# Designing a minibinder for a DUF493 domain-containing protein

Target, a DUF493 domain-containing protein: MTDKSDAFYKKLKSQLADTALWPTEYLYKFIIPADEDKVKEIHTIFNDMGAVINTKASSKGTYSSVSVNVKMKNPDAVIAKYKEVGEKIEGVISL

Starting binder: NPEANAERLDELFFKTMKSAENENPKKLDKYLSQIVVLAKFMDKKEVKRVLEIVRDQAEIRLKARGSKKEKELMAIFNKQIGLL

A model of the two together, with the target as the first chain:
């Protein structure tokens, strides 16, 4: 089950096209339940893209904040990664 | 302190989503109000954008499980987002 609707992605695509010239650096931010396998899966999803991935565990260890800085070719590519993360990472909040 | 504000905001987003998933209007309103206060010291447009994402994600999850509290919880989100 995806964590975002088609209407959300249509709006995001328009906003991305309006705010940048492509390709450009894009910053994803994910908040996930604390789980080493989920963090590892994010690394797999962005593999071979030259992504810089930073993970910070919360002080109580209940969630992790994961930042992915990566050059993306166009808005459709950005959205495709949001969809992949939402399908593969249960409980993810894509910010 | 910008780093502390960013960490606090992440915590509040997590708690906001958990409160919505737990169908707890009082906790949802509490955490959203703290986000609204914190947003005054941050980029309000960016905080509002993220809150709209969290609201939309919560709506999808609540509809998928047939929550009877969905409309109440969405009203709380929209009330607090409207303050930004």
């Amino acid at each position: 089950m995806t964590d975002k609707s088609d209407a959300f992605y249509k709006k995001l695509k328009s906003q991305l096209a309006d705010t940048a010239l492509w390709p450009t650096e894009y910053l994803y931010k994910f908040i996930i339940p604390a789980d080493e396998d989920k963090v590892k899966e994010i690394h797999t999803i962005f593999n071979d893209m030259g992504a810089v991935i930073n993970t910070k565990a919360s002080s109580k260890g209940t969630y992790s904040s994961v930042s992915v800085n990566v050059k993306m070719k166009n808005p459709d590519a950005v959205i495709a990664k949001y969809k992949e993360v939402g399908e593969k990472i249960e409980g993810v909040i894509s910010l | 302190n910008p780093e502390a504000n960013a960490e606090r905001l992440d915590e509040l987003f997590f708690k906001t989503m958990k409160s919505a998933e737990n169908e707890n209007p009082k906790k949802l309103d509490k955490y959203l109000s703290q986000i609204v206060v914190l947003a005054k010291f941050m980029d309000k447009k960016e905080v509002k954008r993220v809150l709209e994402i969290v609201r939309d994600q919560a709506e999808i999850r609540l509809k998928a499980r047939g929550s009877k509290k969905e409309k109440e919880l969405m009203a709380i989100f929209n009330k607090q987002i409207g303050l930004l």

All structures and binding outcomes here come from a model's predictions, not from laboratory measurements.

## Helices 1 and 3 against the target's strands and first helix

What does E7R/F14L/I60K do to the starting binder, the first incumbent?

Result: Predicted binding is greatly reduced. In the incumbent, Glu7 forms a salt bridge with target Lys56, Phe14 lies against target Ile31 and Tyr63, and Ile60 meets target Lys4 and Ser5. The model cannot place this candidate reliably. New positive charges near two target lysines may be responsible, as may the lost aromatic ring.

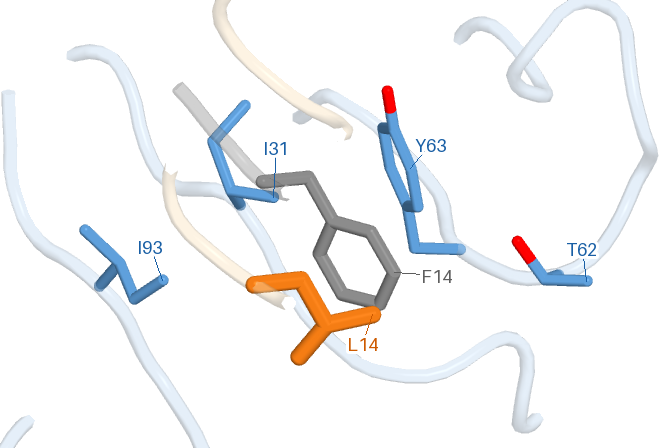
F14L near target Ile31, Tyr63 and Ile93, with the old side chain gray, the new one orange and target residues blue. These views use one predicted model apiece and draw its polar contacts as dashes; the description keeps to bonds found in a majority of the models.

How does D10L, on binder helix 1, fare?

Result: It scores far below the incumbent, with no dependable binding position. Binder Asp10 pairs with target Lys29 and touches target Ile31. Leucine could suit the nonpolar neighbor but cannot form a salt bridge, which suggests that the charge matters.

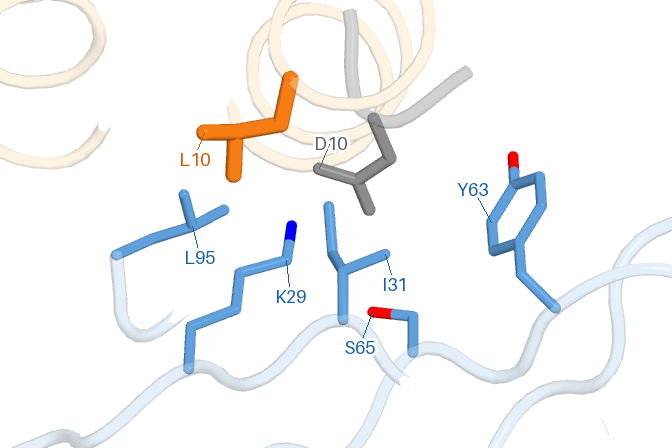
D10L, overlaid on the incumbent's pose, near target Lys29, Ile31 and Ser65.

What about the adjacent changes D10V/E11F?

Result: The candidate is much less likely to bind, by the model, and its placement is uncertain. Valine also gives up the salt bridge to target Lys29. Binder Glu11 hydrogen-bonds to target Tyr63 through its own backbone, which phenylalanine could in principle do too, so its share of the loss is unclear.

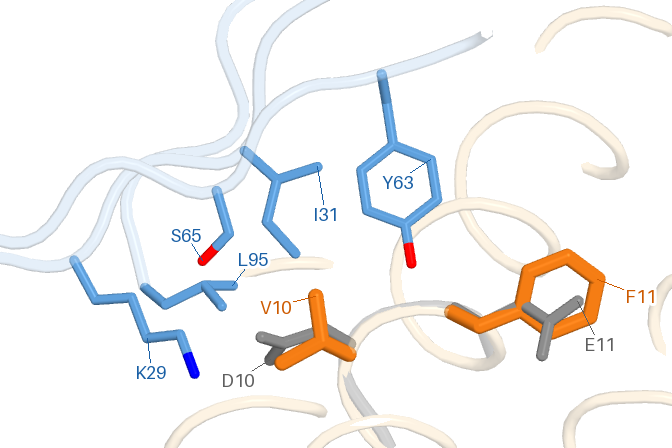
D10V/E11F, overlaid on the incumbent's pose, near target Lys29, Ile31 and Tyr63.

Does I60R, on binder helix 3, make a difference?

Result: Predicted binding is essentially unchanged, and the incumbent stays. Arginine touches target Met1 instead of Lys4 and Ser5. Binder Phe14 gains contact with target Thr62, while binder Gln57 loses its hydrogen bond to the target's Ser94 backbone. These gains and losses may cancel.

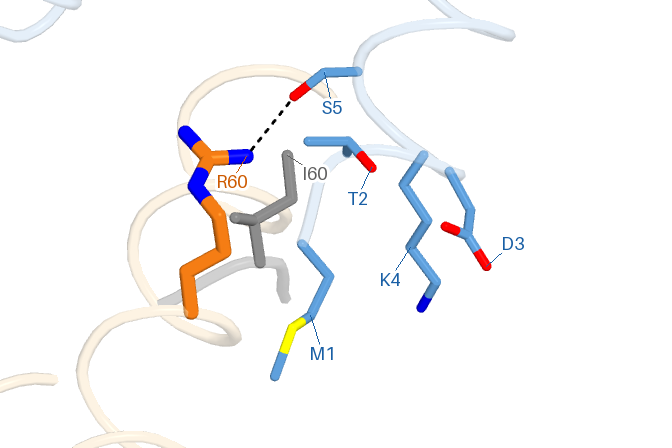
I60R beside target Met1, Lys4 and Ser5.

How does R49I/I53Y/I60W, all on helix 3, compare?

Result: It is inferior by the score. In the incumbent, Arg49 grazes target Leu95, Ile53 rests on target Phe8, and Ile60 meets the same target helix. Two large aromatic side chains may crowd that helix, but the model offers no trustworthy arrangement to confirm it.

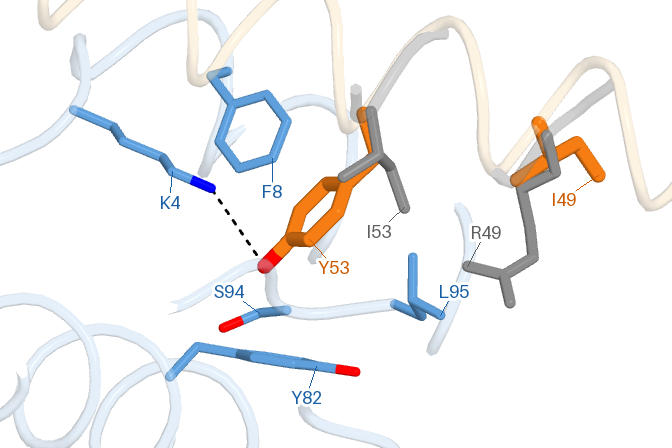
R49I/I53Y near target Phe8, Tyr82 and Leu95.

What happens with Q57R?

Result: Predicted binding is reduced, and the binder has no well-defined position. Its Gln57 touches target Ile93 and hydrogen-bonds to the target's Ser94 backbone. A neutral amide can both donate and accept hydrogen bonds, and probably fits this strand better than the longer, charged arginine.

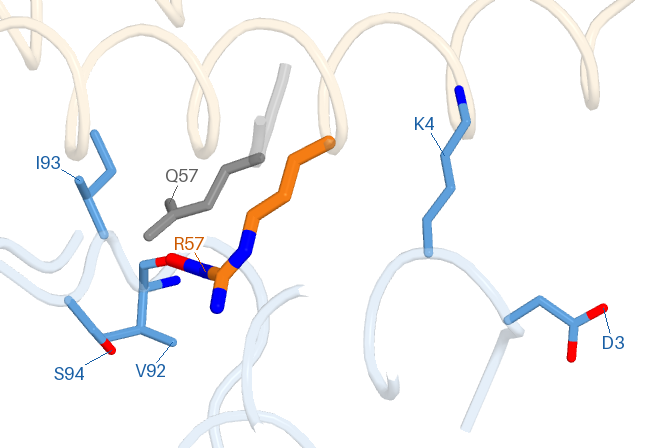
Q57R near target Val92, Ile93 and Ser94.

What does I53Y do alone?

Result: This candidate scores far below the incumbent and cannot be docked with confidence. Where binder Ile53 meets target Phe8, a rigid ring with a polar tip may not fit. The drop exceeds that of R49I/I53Y/I60W, a difference the contacts do not explain.

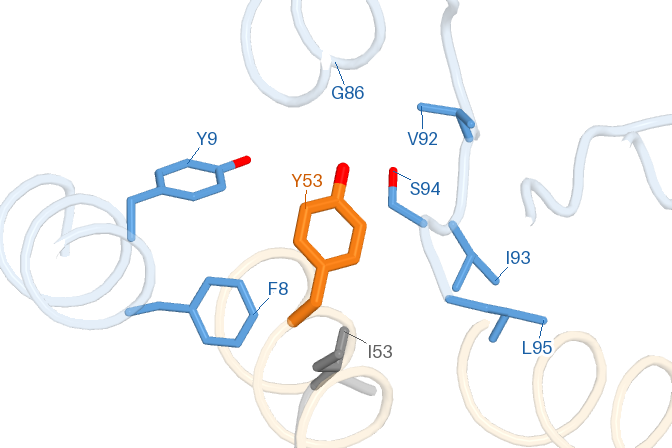
I53Y near target Phe8, Ser94 and Leu95.

How does E11Y/Q57V, one change on each of the two helices, perform?

Result: Predicted binding is sharply reduced, leaving the placement unresolved. Valine cannot reproduce the side-chain hydrogen bond from binder Gln57 to the target's Ser94 backbone. That is a plausible cost, though the added ring at binder position 11, beside target Tyr63, may also contribute.

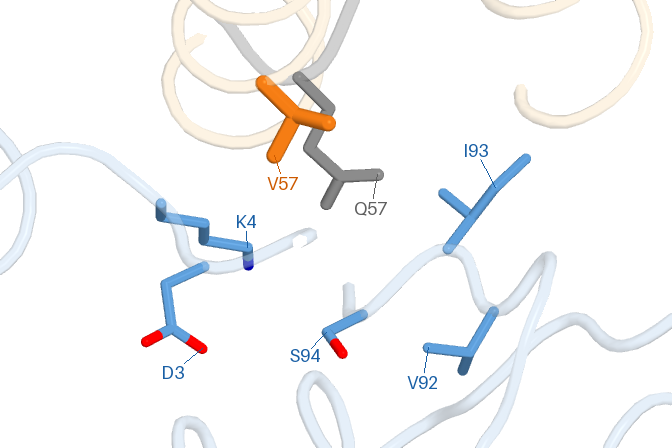
Q57V near target Val92, Ile93 and Ser94.

What about I53M?

Result: Predicted binding is greatly improved, and this candidate becomes the incumbent. Methionine keeps the contact with target Phe8 and also reaches target Ser94 and Leu95. Long, unbranched and flexible, it seems to fit between helix and strand as neither isoleucine nor tyrosine does. Binder Gln57 also gains contact with target Phe8, although binder Arg55 now sits near the like-charged target Lys11.

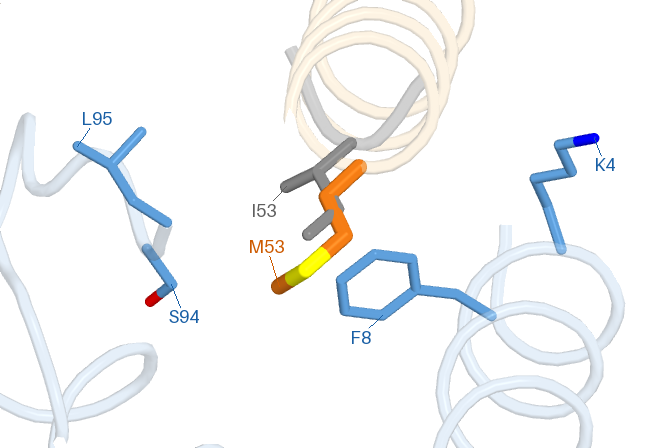
I53M among target Phe8, Ser94 and Leu95.

## The Ile31 and Tyr63 surface and the flanking lysines

With Met53 carried forward, how does F14M/I60V fare?

Result: It scores below the incumbent. Binder Met14 keeps target Ile31 and Tyr63 but trades Thr62 for Ile93, while binder Val60 keeps target Lys4 and Phe8 but trades Met1 for Ser5. Binder Glu59 loses its salt bridge to target Lys4. Either that loss or the missing flat ring could explain the decline.

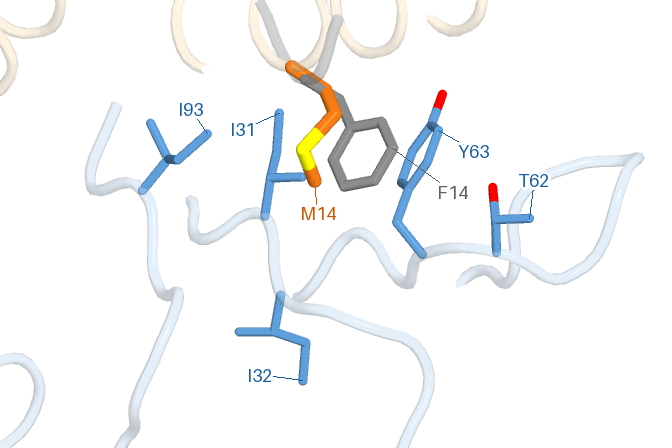
F14M near target Ile31, Thr62, Tyr63 and Ile93.

What is the effect of D10W?

Result: By the model, binding is far less likely, and no reliable pose emerges. The incumbent's Asp10 makes both a salt bridge to target Lys29 and a hydrogen bond to target Ser65. Bulky tryptophan fares like leucine and valine, again pointing to a site suited to a small acid.

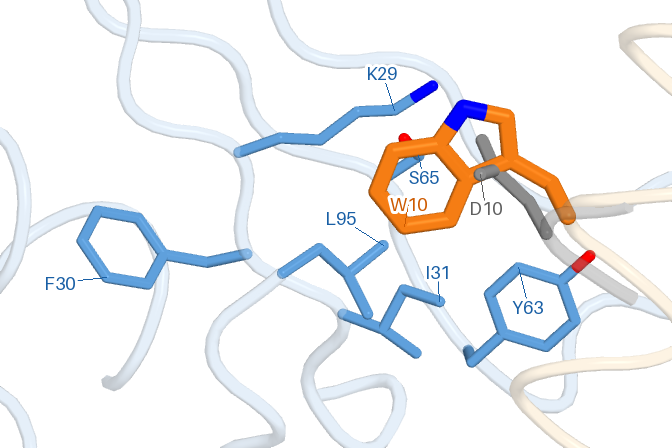
D10W, overlaid on the incumbent's pose, near target Lys29, Ile31 and Ser65.

How does E7K/E52D, replacing two glutamates, compare?

Result: It is far inferior by the score. Two salt bridges disappear, from binder Glu7 to target Lys56 and from binder Glu52 to target Lys11. Lysine reverses the first charge, and aspartate may be too short to maintain the second pair. Binder Met53 also loses touch with target Ser94.

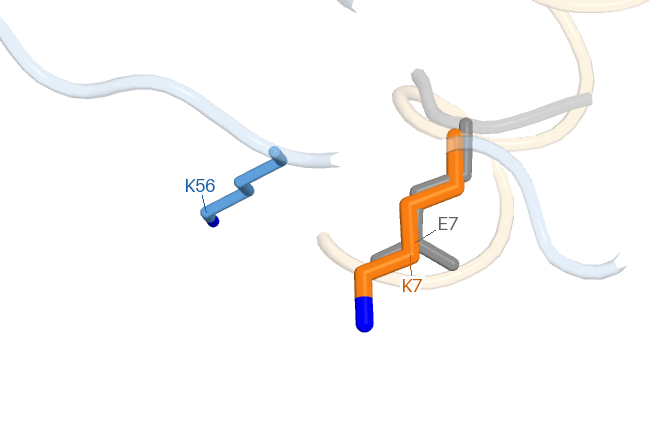
E7K beside target Lys56.

What does E11M/D56Y/Q57L bring?

Result: Predicted binding is greatly reduced. Binder Met11 retains the backbone hydrogen bond to target Tyr63, and binder Tyr56 adds target Ser5 and Tyr9 to its position's Phe8 contact. However, binder Leu57 touches only target Ile93, giving up the hydrogen bond to target Ser94, and binder Met53 loses target Leu95. The added contacts apparently cannot offset those lost along the strand.

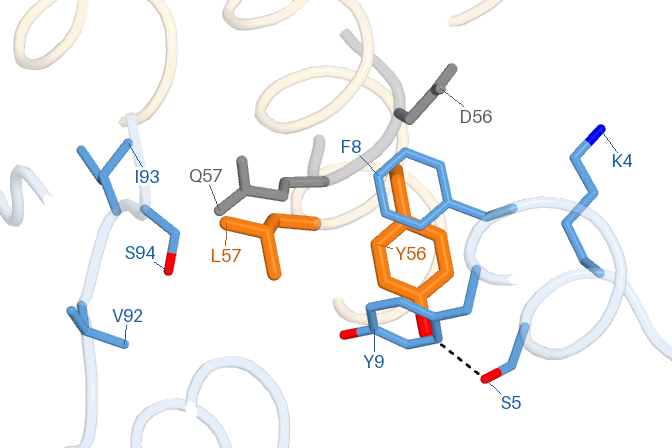
D56Y/Q57L near target Ser5, Phe8, Tyr9, Ile93 and Ser94.

Where does D10N/F14L/V50I rank?

Result: It scores below the incumbent, and the binder shifts. Its neutral Asn10 hydrogen-bonds to target Tyr63 instead of engaging target Lys29 and Ser65, and its Glu7 loses the salt bridge to target Lys56. Binder Leu14 spreads to target Ile32, Pro33 and Ile93, while binder Ile50 stays against target Leu95. Wider nonpolar contact seems a poor trade for the charge pairs.

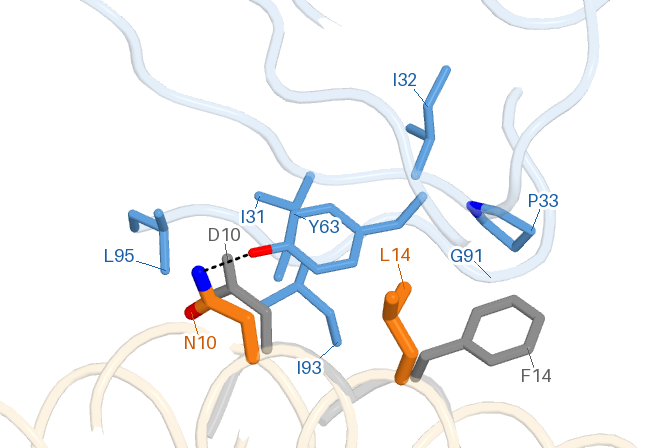
D10N/F14L near target Ile31, Pro33, Tyr63 and Ile93, with the old binder overlaid on the new pose.

What happens with F14Q/M17E/A64K?

Result: The candidate is less likely to bind, by the model, and sits differently. The incumbent's Phe14 and Met17 cover target Ile31 and Ile93, respectively, but their polar replacements hydrogen-bond around target Ser59. Binder Lys64 loses alanine's contact with target Met1. Polar side chains probably suit the original hydrophobic patch poorly.

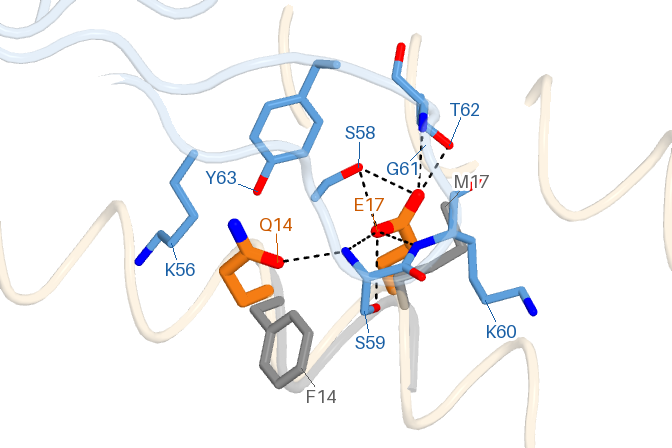
F14Q/M17E near target Ser58, Ser59, Lys60 and Thr62, with the old binder overlaid on the new pose.

## Around target Leu95 and the interface rim

How does A6E/V50A perform?

Result: Predicted binding is improved, and both changes pass into the new incumbent. Unlike alanine, binder Glu6 brushes target Lys29, while binder Ala50 touches target Leu95 more lightly than valine does. Binder Glu3 gains a salt bridge to target Lys56, and binder Phe13 reaches target Ile31. Better charge matching or a little extra room may help helix 1 settle, but neither change is tested alone.

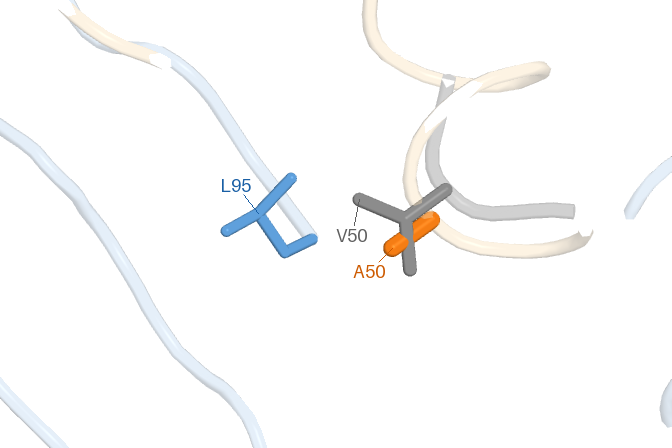
V50A beside target Leu95.

Does E52Q matter?

Result: It scores level with the incumbent and is not kept. In this background, neither glutamate nor glutamine at binder position 52 holds a lasting contact with the target, so removing the charge probably costs little.

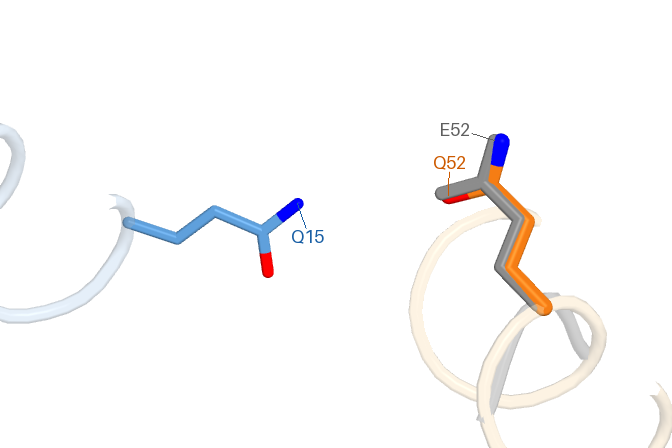
E52Q with target Gln15.

What about F13H/K63R?

Result: Predicted binding is about unchanged, so the incumbent remains. Binder His13 covers target Ile31 and Leu95 as phenylalanine does. Binder Arg63 still lies along target Lys4, with their like charges close together. Swapping ring for ring and base for base seems to preserve the fit.

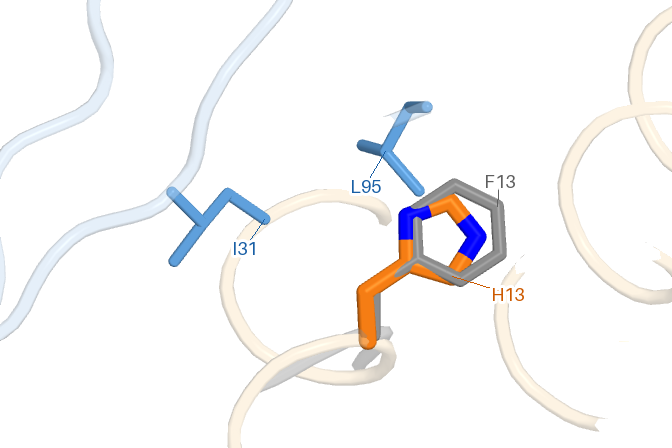
F13H beside target Ile31 and Leu95.

How does F13I/K44R/K63I compare?

Result: It is superior by the score and becomes the incumbent. Binder Ile13 keeps target Ile31 and Leu95 and adds Ile93, suggesting a good fit among these branched side chains. Binder Ile63 touches target Lys4 without carrying a like charge, and binder Ala64 regains target Met1. Binder Arg44 makes no sustained target contact, so the other two changes are the likelier contributors.

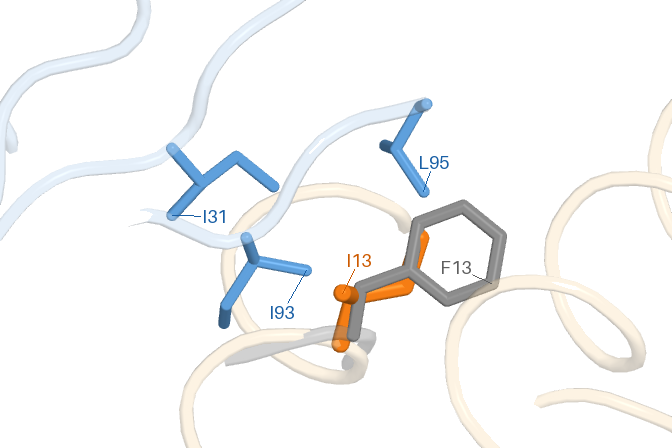
F13I among target Ile31, Ile93 and Leu95.

## The whole interface

The best design carries A6E/F13I/K44R/V50A/I53M/K63I. It scores far above the start, and its interface is predicted with confidence.

Final binder: NPEANEERLDELIFKTMKSAENENPKKLDKYLSQIVVLAKFMDRKEVKRALEMVRDQAEIRLIARGSKKEKELMAIFNKQIGLL

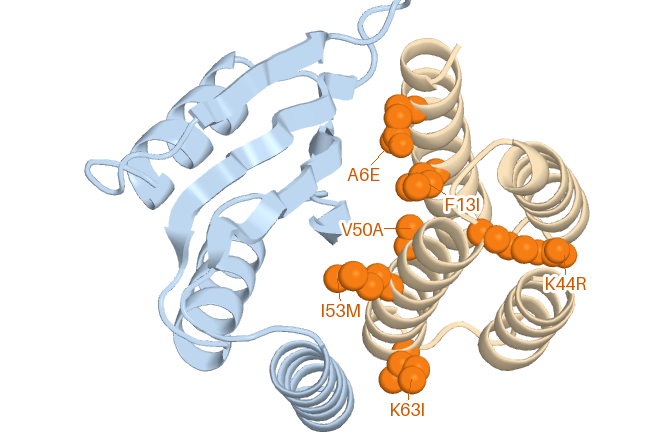
The final complex, with the target pale blue, the binder pale orange and side chains that differ from the start as orange spheres.

On binder helix 1, the predictions favor hydrophobic Ile13, Phe14 and Met17 over the patch formed by target Ile31, Tyr63, Ile93 and Leu95. Beside them, they favor Asp10, a small acid that engages target Lys29 and Ser65. Binder Glu6 pairs with the same lysine in the final model.

On binder helix 3, they favor flexible Met53 between target Phe8 and Leu95, and the Gln57 amide against the target's Ser94 backbone. Near target Lys4, the best design uses acidic Glu59 and nonpolar Ile60 and Ile63, although arginine is tolerated at binder positions 60 and 63.

The predictions argue against a hydrophobic residue at binder position 10, tyrosine at 53 and arginine at 57. Candidates that replace Phe14, make position 57 nonpolar or put a positive charge at position 7 also score lower, though those changes are only seen alongside others.